# Tuning an antibody Fv against a ribosomal protein L11 methyltransferase

The target is the 50S ribosomal protein L11 methyltransferase from Actinomycetes, or possibly one domain of it: MDVIEETVALGRGRELSILRPRDSEALLDEKAFEHEEFLPYWAELWPSGPALARALSGRSLGALRVVELGCGLGIPSIAAALRGARVLATDWSPEALRFTTLNARRNGVRVETALCSWSEPDVLVSRAPWHLVLASDVLYERRNVDGLLELLPRLVEGGDVLIADPGRPPAAAFLEGARREWCVRSFPDRASPRVSIHHLRRRAEPGPEG

The starting design is a pair of antibody variable domains: VH: QVQLQESGPGLVAPSQSLSITCTVSGFSLTKYYVNWVRQPPGKGLEWLGMISKDGFTYYNSALKSRLSISKDNSKSQVFLKMNSLHTDDTARYYCARQERENGLYWGQGTTLTVSS VL: DIVLTQSPASLSASVGETVTITCRASGNISIYLAWYQQKQGKSPQLLVYSAKRLADGVPSRFSGSGSGTQYSLKINSLQPEDFGSYYCQHQNYDYSTFGGGTKLEIK

The site is a run of loops and short helical stretches, much of it acidic. On one side, heavy CDR-H2 sits against target Glu141, Arg142, Pro169, Pro170 and Ala173. Heavy CDR-H3 meets target Phe33 and Glu37, while light CDR-L3 reaches the target's Phe38 to Tyr41 segment, Trp46 and Arg168. Light CDR-L1 and CDR-L2 face target Asp23, Glu25, Leu28 and Glu44.

Numbering is sequential along each chain rather than by an antibody scheme, and binder residues are marked heavy or light. Nothing here is measured: structures and outcomes alike come from a prediction model. Each trial mutates the working design, meaning the best one so far.

## 1. Heavy Tyr33→Val

Placed in the starting design, heavy Tyr33→Val shifts predicted binding unfavorably. The CDR-H1 tyrosine only grazes target Phe38 and Tyr140, and the valine settles against target Glu37 instead. Elsewhere, heavy Phe56 loses target Glu141 and light Tyr93 loses target Trp46, although heavy Arg100 and light Ser30 gain some packing. The ring may help seat the neighboring loops despite making little contact itself, and it stays.

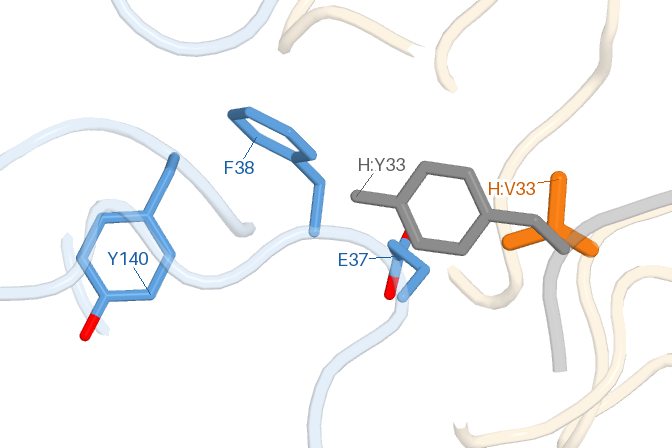
Heavy Tyr33→Val near target Glu37, Phe38 and Tyr140, with the old side chain in gray, the new one in orange and target residues in blue. Throughout, dashed lines are the polar contacts of just the one model drawn; the discussion ignores those that don't recur across predictions.

## 2. Light Tyr93→Phe

According to the prediction, light Tyr93→Phe makes the Fv better at holding the target. This CDR-L3 tyrosine lies against target Phe38, Pro40, Trp46 and Arg168 and hydrogen-bonds to the backbone of Leu39 and Tyr41. Phenylalanine gives up those interactions and rests on target Leu39 and Tyr140, while heavy Glu101 comes away from target Phe33.

A buried hydroxyl has to pay for leaving water, so its hydrogen bonds are not always a net gain. Without it, the ring may be free to find a more comfortable hydrophobic seat. The mutation enters the working design.

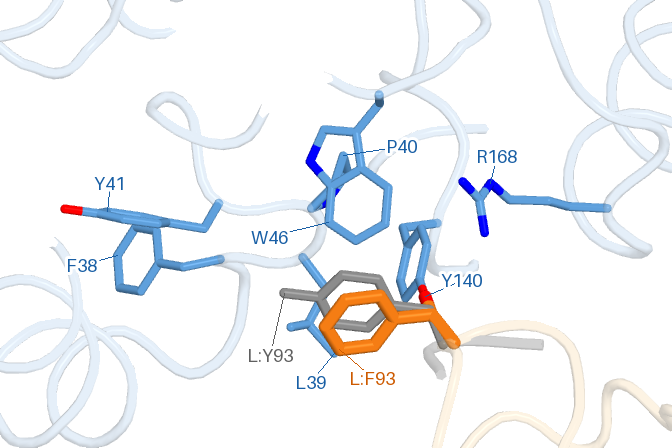
Light Tyr93→Phe among target Phe38, Leu39, Pro40, Tyr41, Trp46, Tyr140 and Arg168.

## 3. Heavy Asp54→Phe

With heavy Asp54→Phe, affinity is expected to fall sharply. The CDR-H2 aspartate sits close to the like charge of target Glu141, but it also leans on target Arg142 and hydrogen-bonds to its backbone. Phenylalanine removes the charge and cannot make that bond, and the model no longer places the complex reliably. The polar contact may well outweigh the repulsion, and aspartate is kept.

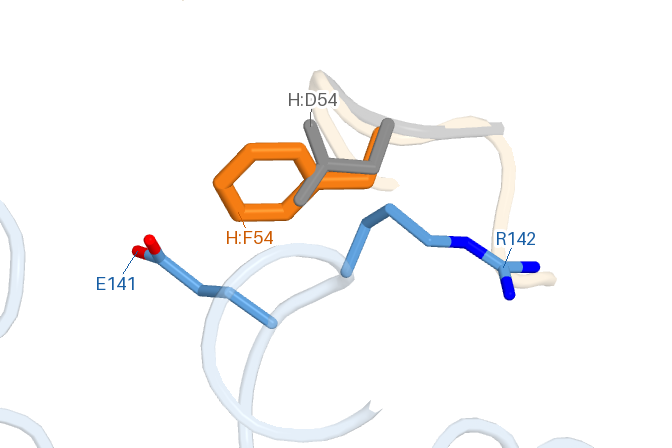
Heavy Asp54→Phe, laid onto the earlier design's pose, beside target Glu141 and Arg142.

## 4. Heavy Asp54→Pro

Putting heavy Asp54→Pro into the working design moves computed binding a long way downward. There is no dependable pose to inspect. Proline is much smaller than phenylalanine, so bulk alone is unlikely to explain both results. Neither side chain can hydrogen-bond to the backbone of target Arg142, and proline may also distort the turn. The mutation is dropped.

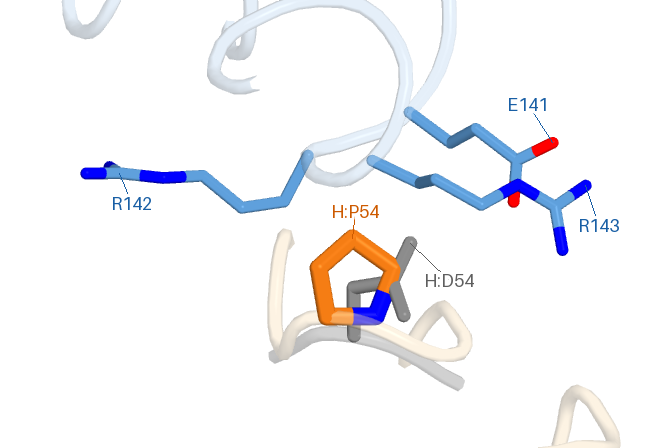
Heavy Asp54→Pro with target Glu141, Arg142 and Arg143.

## 5. Heavy Tyr58→Phe

The model has heavy Tyr58→Phe making the Fv far worse at holding the target. This CDR-H2 tyrosine rests against target Pro169, a familiar pairing of aromatic ring and proline. Phenylalanine keeps the ring, yet the docking becomes uncertain. That points to a role for the hydroxyl, though the contacts do not reveal what it is. Tyrosine remains.

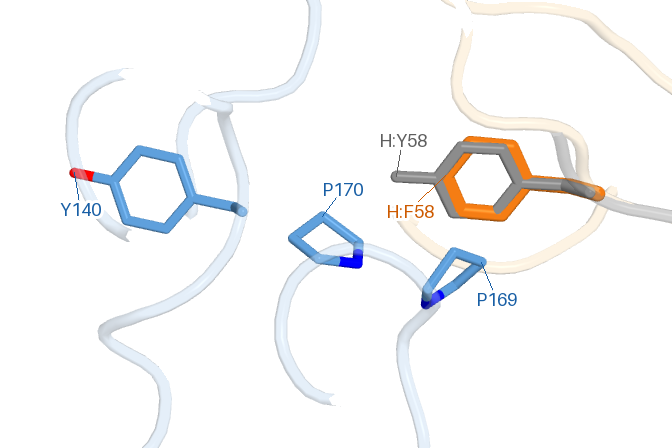
Heavy Tyr58→Phe beside target Tyr140, Pro169 and Pro170.

## 6. Heavy Arg100→Trp

Given heavy Arg100→Trp, predicted affinity decreases steeply. In the working design this CDR-H3 arginine merely brushes target Phe33, which hardly explains why the variant has no trustworthy pose. A flexible cation may suit the acidic surroundings, or the rigid indole may simply not fit. The arginine is retained.

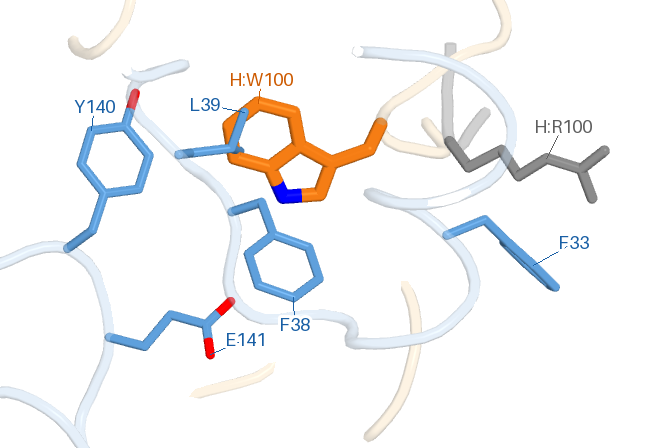
Heavy Arg100→Trp, superimposed on the earlier design's pose, with target Phe33, Phe38, Leu39, Tyr140 and Glu141.

## 7. Heavy Tyr58→Val

Heavy Tyr58→Val, set into the working design, produces a large unfavorable shift in modelled binding. A short, branched side chain probably cannot cover target Pro169 as the tyrosine does, although the resulting structure is too uncertain to show this. Since phenylalanine also fails, hydrophobic character alone seems insufficient here. Valine is not taken forward.

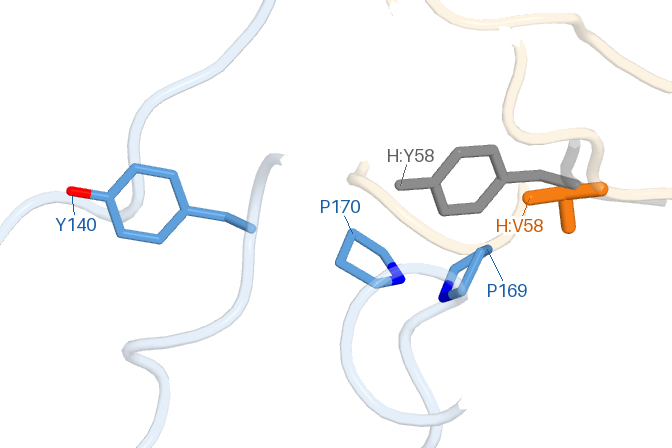
Heavy Tyr58→Val near target Tyr140, Pro169 and Pro170.

## 8. Light Ser30→Ile

By the prediction, light Ser30→Ile leaves the Fv with a much poorer hold on the target. The CDR-L1 serine hydrogen-bonds to target Glu44. Isoleucine replaces that bond with packing against target Glu44 and Trp46, and heavy Gln98 and light Gln91 both pick up target Phe38.

The extra packing does not compensate. A likely reason is that a carboxylate has lost its polar partner and now has hydrocarbon shielding it from water. Serine stays.

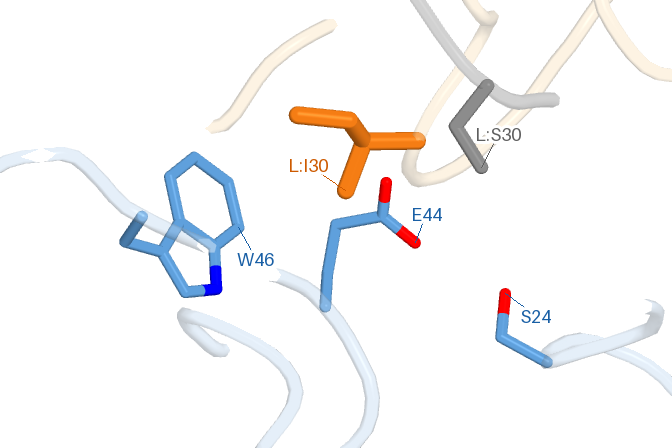
Light Ser30→Ile with target Ser24, Glu44 and Trp46.

## 9. Heavy Thr57→Ser

After heavy Thr57→Ser, affinity is predicted to stay about where it is. Either residue at this CDR-H2 position only skims target Pro169, so the threonine methyl appears to contribute little. Elsewhere, heavy Lys53 is no longer near the like charge of target Arg143, and light Arg53 loses a salt bridge to target Asp29, changes that may offset each other. The working design keeps threonine.

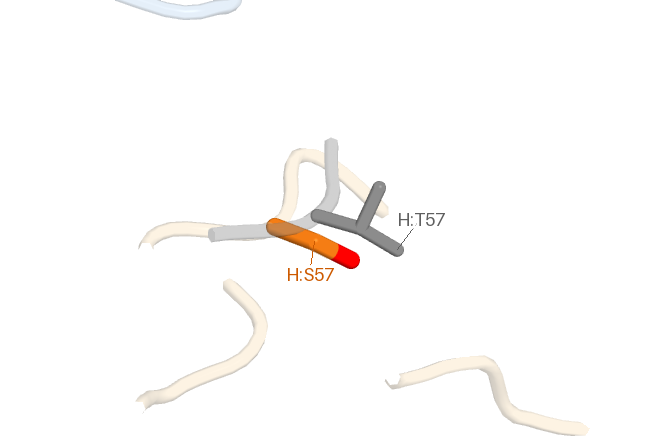
Heavy Thr57→Ser, with no target residue close enough to be drawn.

## 10. Heavy Lys53→Asn

Introduced into the working design, heavy Lys53→Asn weakens predicted binding severely. The CDR-H2 lysine forms a salt bridge with target Glu141, at the price of lying near target Arg143. Asparagine has neither the charge nor the reach, and the model cannot settle on a binding mode. The bridge is probably an anchor, and its positive charge may also help heavy Asp54 tolerate the same glutamate. Lysine is kept.

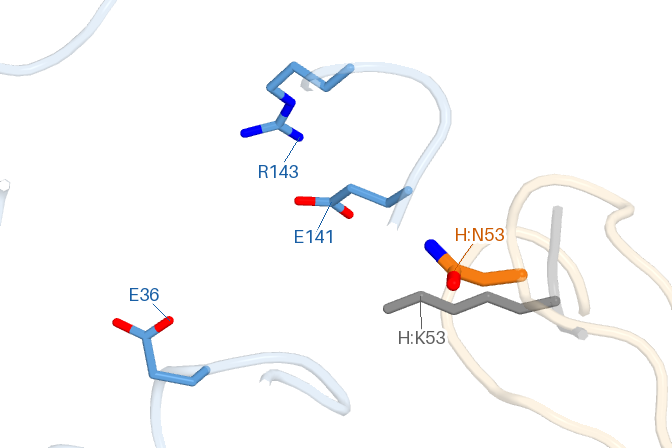
Heavy Lys53→Asn among target Glu36, Glu141 and Arg143.

## 11. Heavy Glu101→Pro

In the model, heavy Glu101→Pro gives the Fv a better grip on the target. The CDR-H3 glutamate lies near another carboxylate, target Asp29. Proline removes that repulsion and sets its ring against target Phe33. Heavy Tyr33 now presses on target Glu37 and Phe38, and heavy Lys53 hydrogen-bonds to the backbone of target His35, though light Arg53 loses its bridge to target Asp29.

Charge relief, nonpolar contact and a stiffer loop could all contribute. The proline joins light Phe93 in the working design.

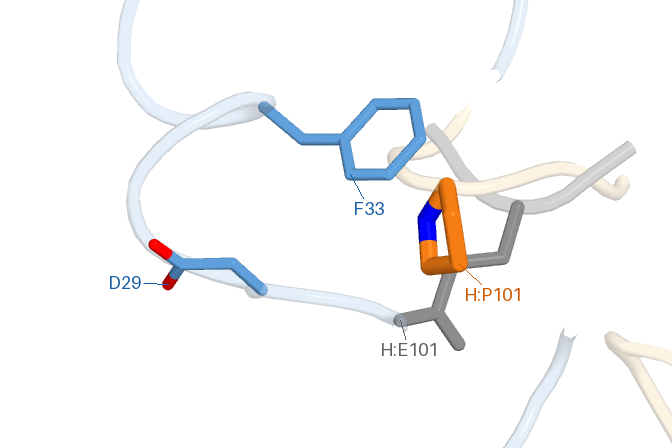
Heavy Glu101→Pro beside target Asp29 and Phe33.

## 12. Light Tyr32→Phe

With light Tyr32→Phe, computed affinity is essentially unchanged. The CDR-L1 tyrosine makes only glancing contact with target Leu39 and Tyr41, and phenylalanine has no persistent partner. Light Phe93 gains target Arg168 while light Ile31 loses target Leu28. This hydroxyl seems to matter little in the current pose, and the tyrosine is left in place.

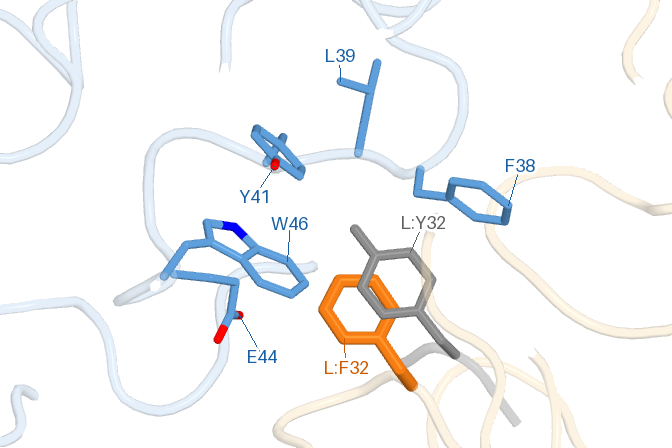
Light Tyr32→Phe with target Phe38, Leu39, Tyr41, Glu44 and Trp46.

## 13. Heavy Asp54→His

Heavy Asp54→His, when placed in the working design, shifts predicted binding strongly for the worse. Once more the complex cannot be modelled with confidence. Histidine can form hydrogen bonds, but its larger, mostly neutral ring presumably cannot reproduce the aspartate's fit against the backbone of target Arg142. Together with phenylalanine and proline, this suggests a need for a short acceptor with the proper geometry. Aspartate stays.

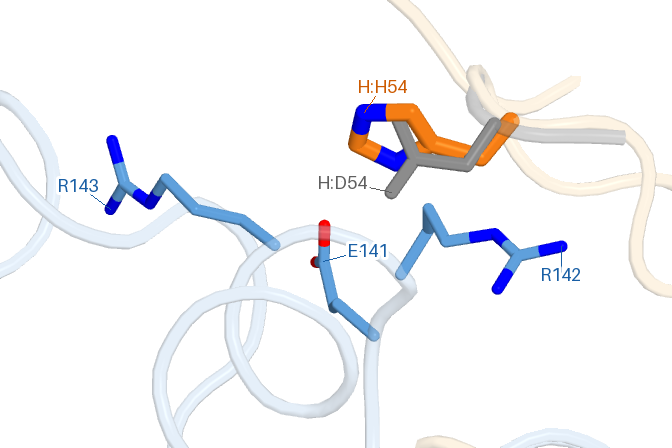
Heavy Asp54→His near target Glu141, Arg142 and Arg143.

## 14. Heavy Tyr58→Lys

The prediction is that heavy Tyr58→Lys makes the Fv much less able to hold the target. Lysine offers a polar tip but no flat face for target Pro169, and no reliable pose emerges. With phenylalanine and valine also faring badly, the simplest reading is that the position uses both ring and hydroxyl. The mutation is discarded.

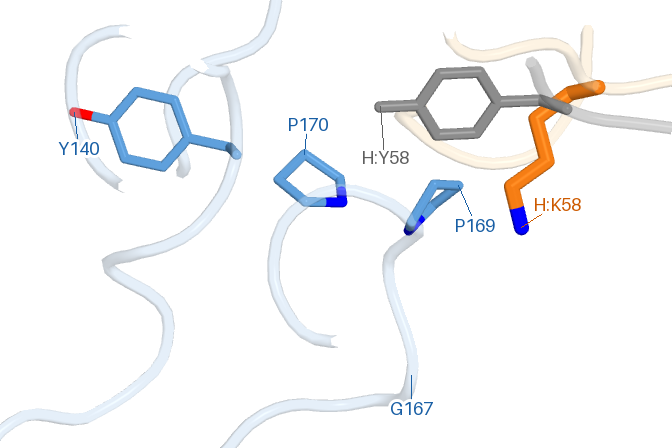
Heavy Tyr58→Lys with target Tyr140, Gly167, Pro169 and Pro170.

## 15. Heavy Phe56→Glu

In the case of heavy Phe56→Glu, affinity is expected to drop a great deal. This CDR-H2 ring nestles among target Glu141, Arg142, Pro169, Pro170 and Ala173. Glutamate would put a charge onto a largely nonpolar patch, close to the carboxylates of target Glu141 and heavy Asp54. That is a plausible cause, but the variant's placement is too doubtful to confirm it. Phenylalanine is retained.

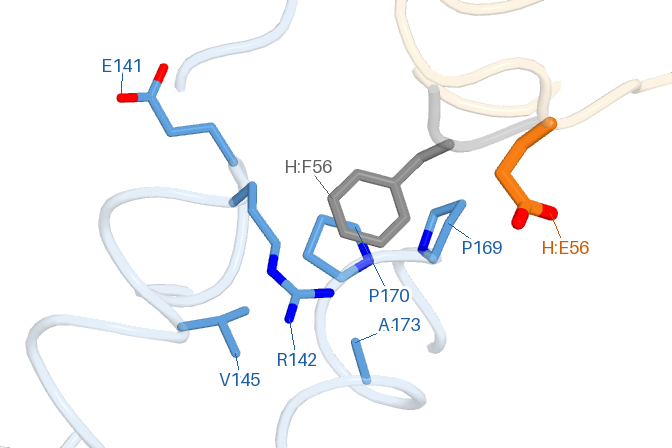
Heavy Phe56→Glu among target Glu141, Arg142, Val145, Pro169, Pro170 and Ala173.

## 16. Heavy Phe56→Tyr

Built into the working design, heavy Phe56→Tyr moves modelled binding unfavorably, though less than glutamate does. The ring still meets target Arg142, Pro169, Pro170 and Ala173, but no longer Glu141. Heavy Lys53 also loses its bond to the backbone of target His35, and light Arg53 a salt bridge to target Glu30. Aromatic packing seems to preserve the pose, while the added hydroxyl may nudge it off its best fit. The working design is unchanged.

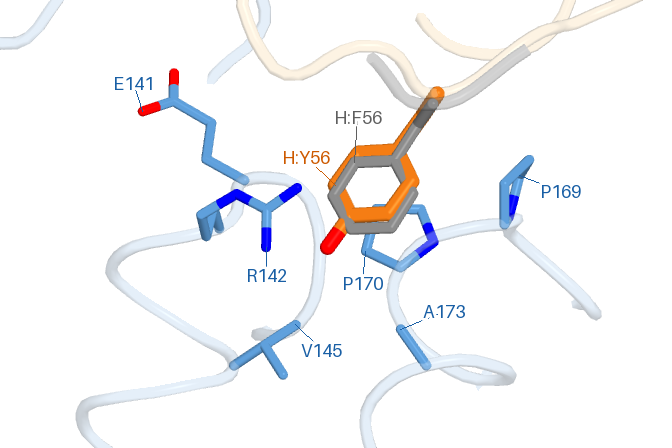
Heavy Phe56→Tyr with target Glu141, Arg142, Val145, Pro169, Pro170 and Ala173.

## 17. Heavy Asn102→Ser

According to the model, heavy Asn102→Ser improves the Fv's hold on the target. Neither residue at this CDR-H3 position makes lasting contact with the target, but the pose shifts. Heavy Tyr33 moves from target Glu37 and Phe38 to Glu36. Heavy Lys53 trades its bond to the backbone of target His35 for a salt bridge with target Glu36, and heavy Arg100 gains a hydrogen bond to the backbone of target Glu34.

The effect appears to be indirect, perhaps because the smaller side chain lets the loop settle differently. The serine is carried forward.

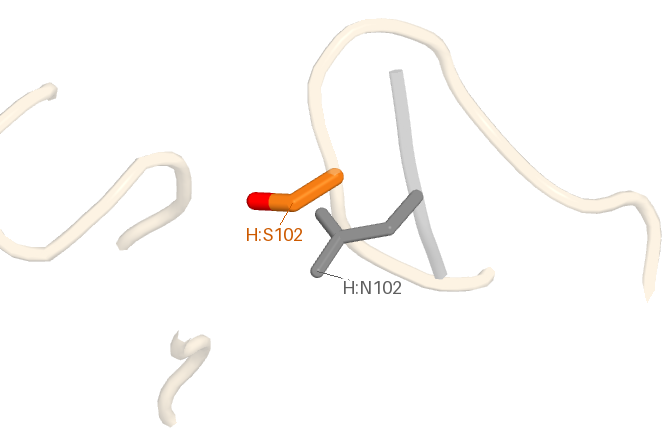
Heavy Asn102→Ser, with no target residue near enough to appear.

## The final design

The best design carries light Tyr93→Phe + heavy Glu101→Pro + heavy Asn102→Ser: VH: QVQLQESGPGLVAPSQSLSITCTVSGFSLTKYYVNWVRQPPGKGLEWLGMISKDGFTYYNSALKSRLSISKDNSKSQVFLKMNSLHTDDTARYYCARQERPSGLYWGQGTTLTVSS VL: DIVLTQSPASLSASVGETVTITCRASGNISIYLAWYQQKQGKSPQLLVYSAKRLADGVPSRFSGSGSGTQYSLKINSLQPEDFGSYYCQHQNFDYSTFGGGTKLEIK

It is predicted to bind far better than the starting design, and its interface is modelled with confidence. Target Glu36 is now a focal point, salt-bridged by heavy Lys53 and heavy Arg100 and flanked by heavy Tyr33 and light Phe93.

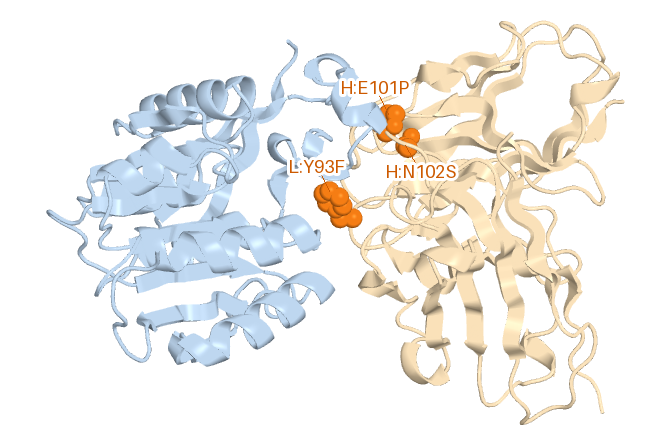
The whole final complex, with the target in pale blue, the binder in pale orange and side chains that differ from the start as orange spheres.

## What this target wants from a binder

The predictions favor an exacting CDR-H2. They want lysine at heavy 53 for target Glu36 and Glu141, aspartate at heavy 54 for the backbone of target Arg142, phenylalanine at heavy 56 for the target's proline-rich patch, and tyrosine at heavy 58 against target Pro169.

Around target Phe33 to Glu36, they favor tyrosine at heavy 33, a flexible cation at heavy 100 and a compact nonpolar proline at heavy 101, with a small serine next door at heavy 102. On the light chain, they prefer a small hydrogen-bond donor at position 30 for target Glu44, and a plain aromatic ring at position 93 against target Tyr41 and Tyr140. Light Asp1, Arg53 and Asp94 form salt bridges with target Arg194, Glu25 and Arg168 respectively, but no trial tests them.

The predictions disfavor hydrocarbon in place of the polar partner of target Glu44, an acid near target Asp29, and added polarity at heavy 56. They also caution against removing a like charge that makes a backbone hydrogen bond, and against treating tyrosine and phenylalanine as interchangeable. In the model, losing the hydroxyl helps at light 93, changes little at light 32 and is very costly at heavy 58.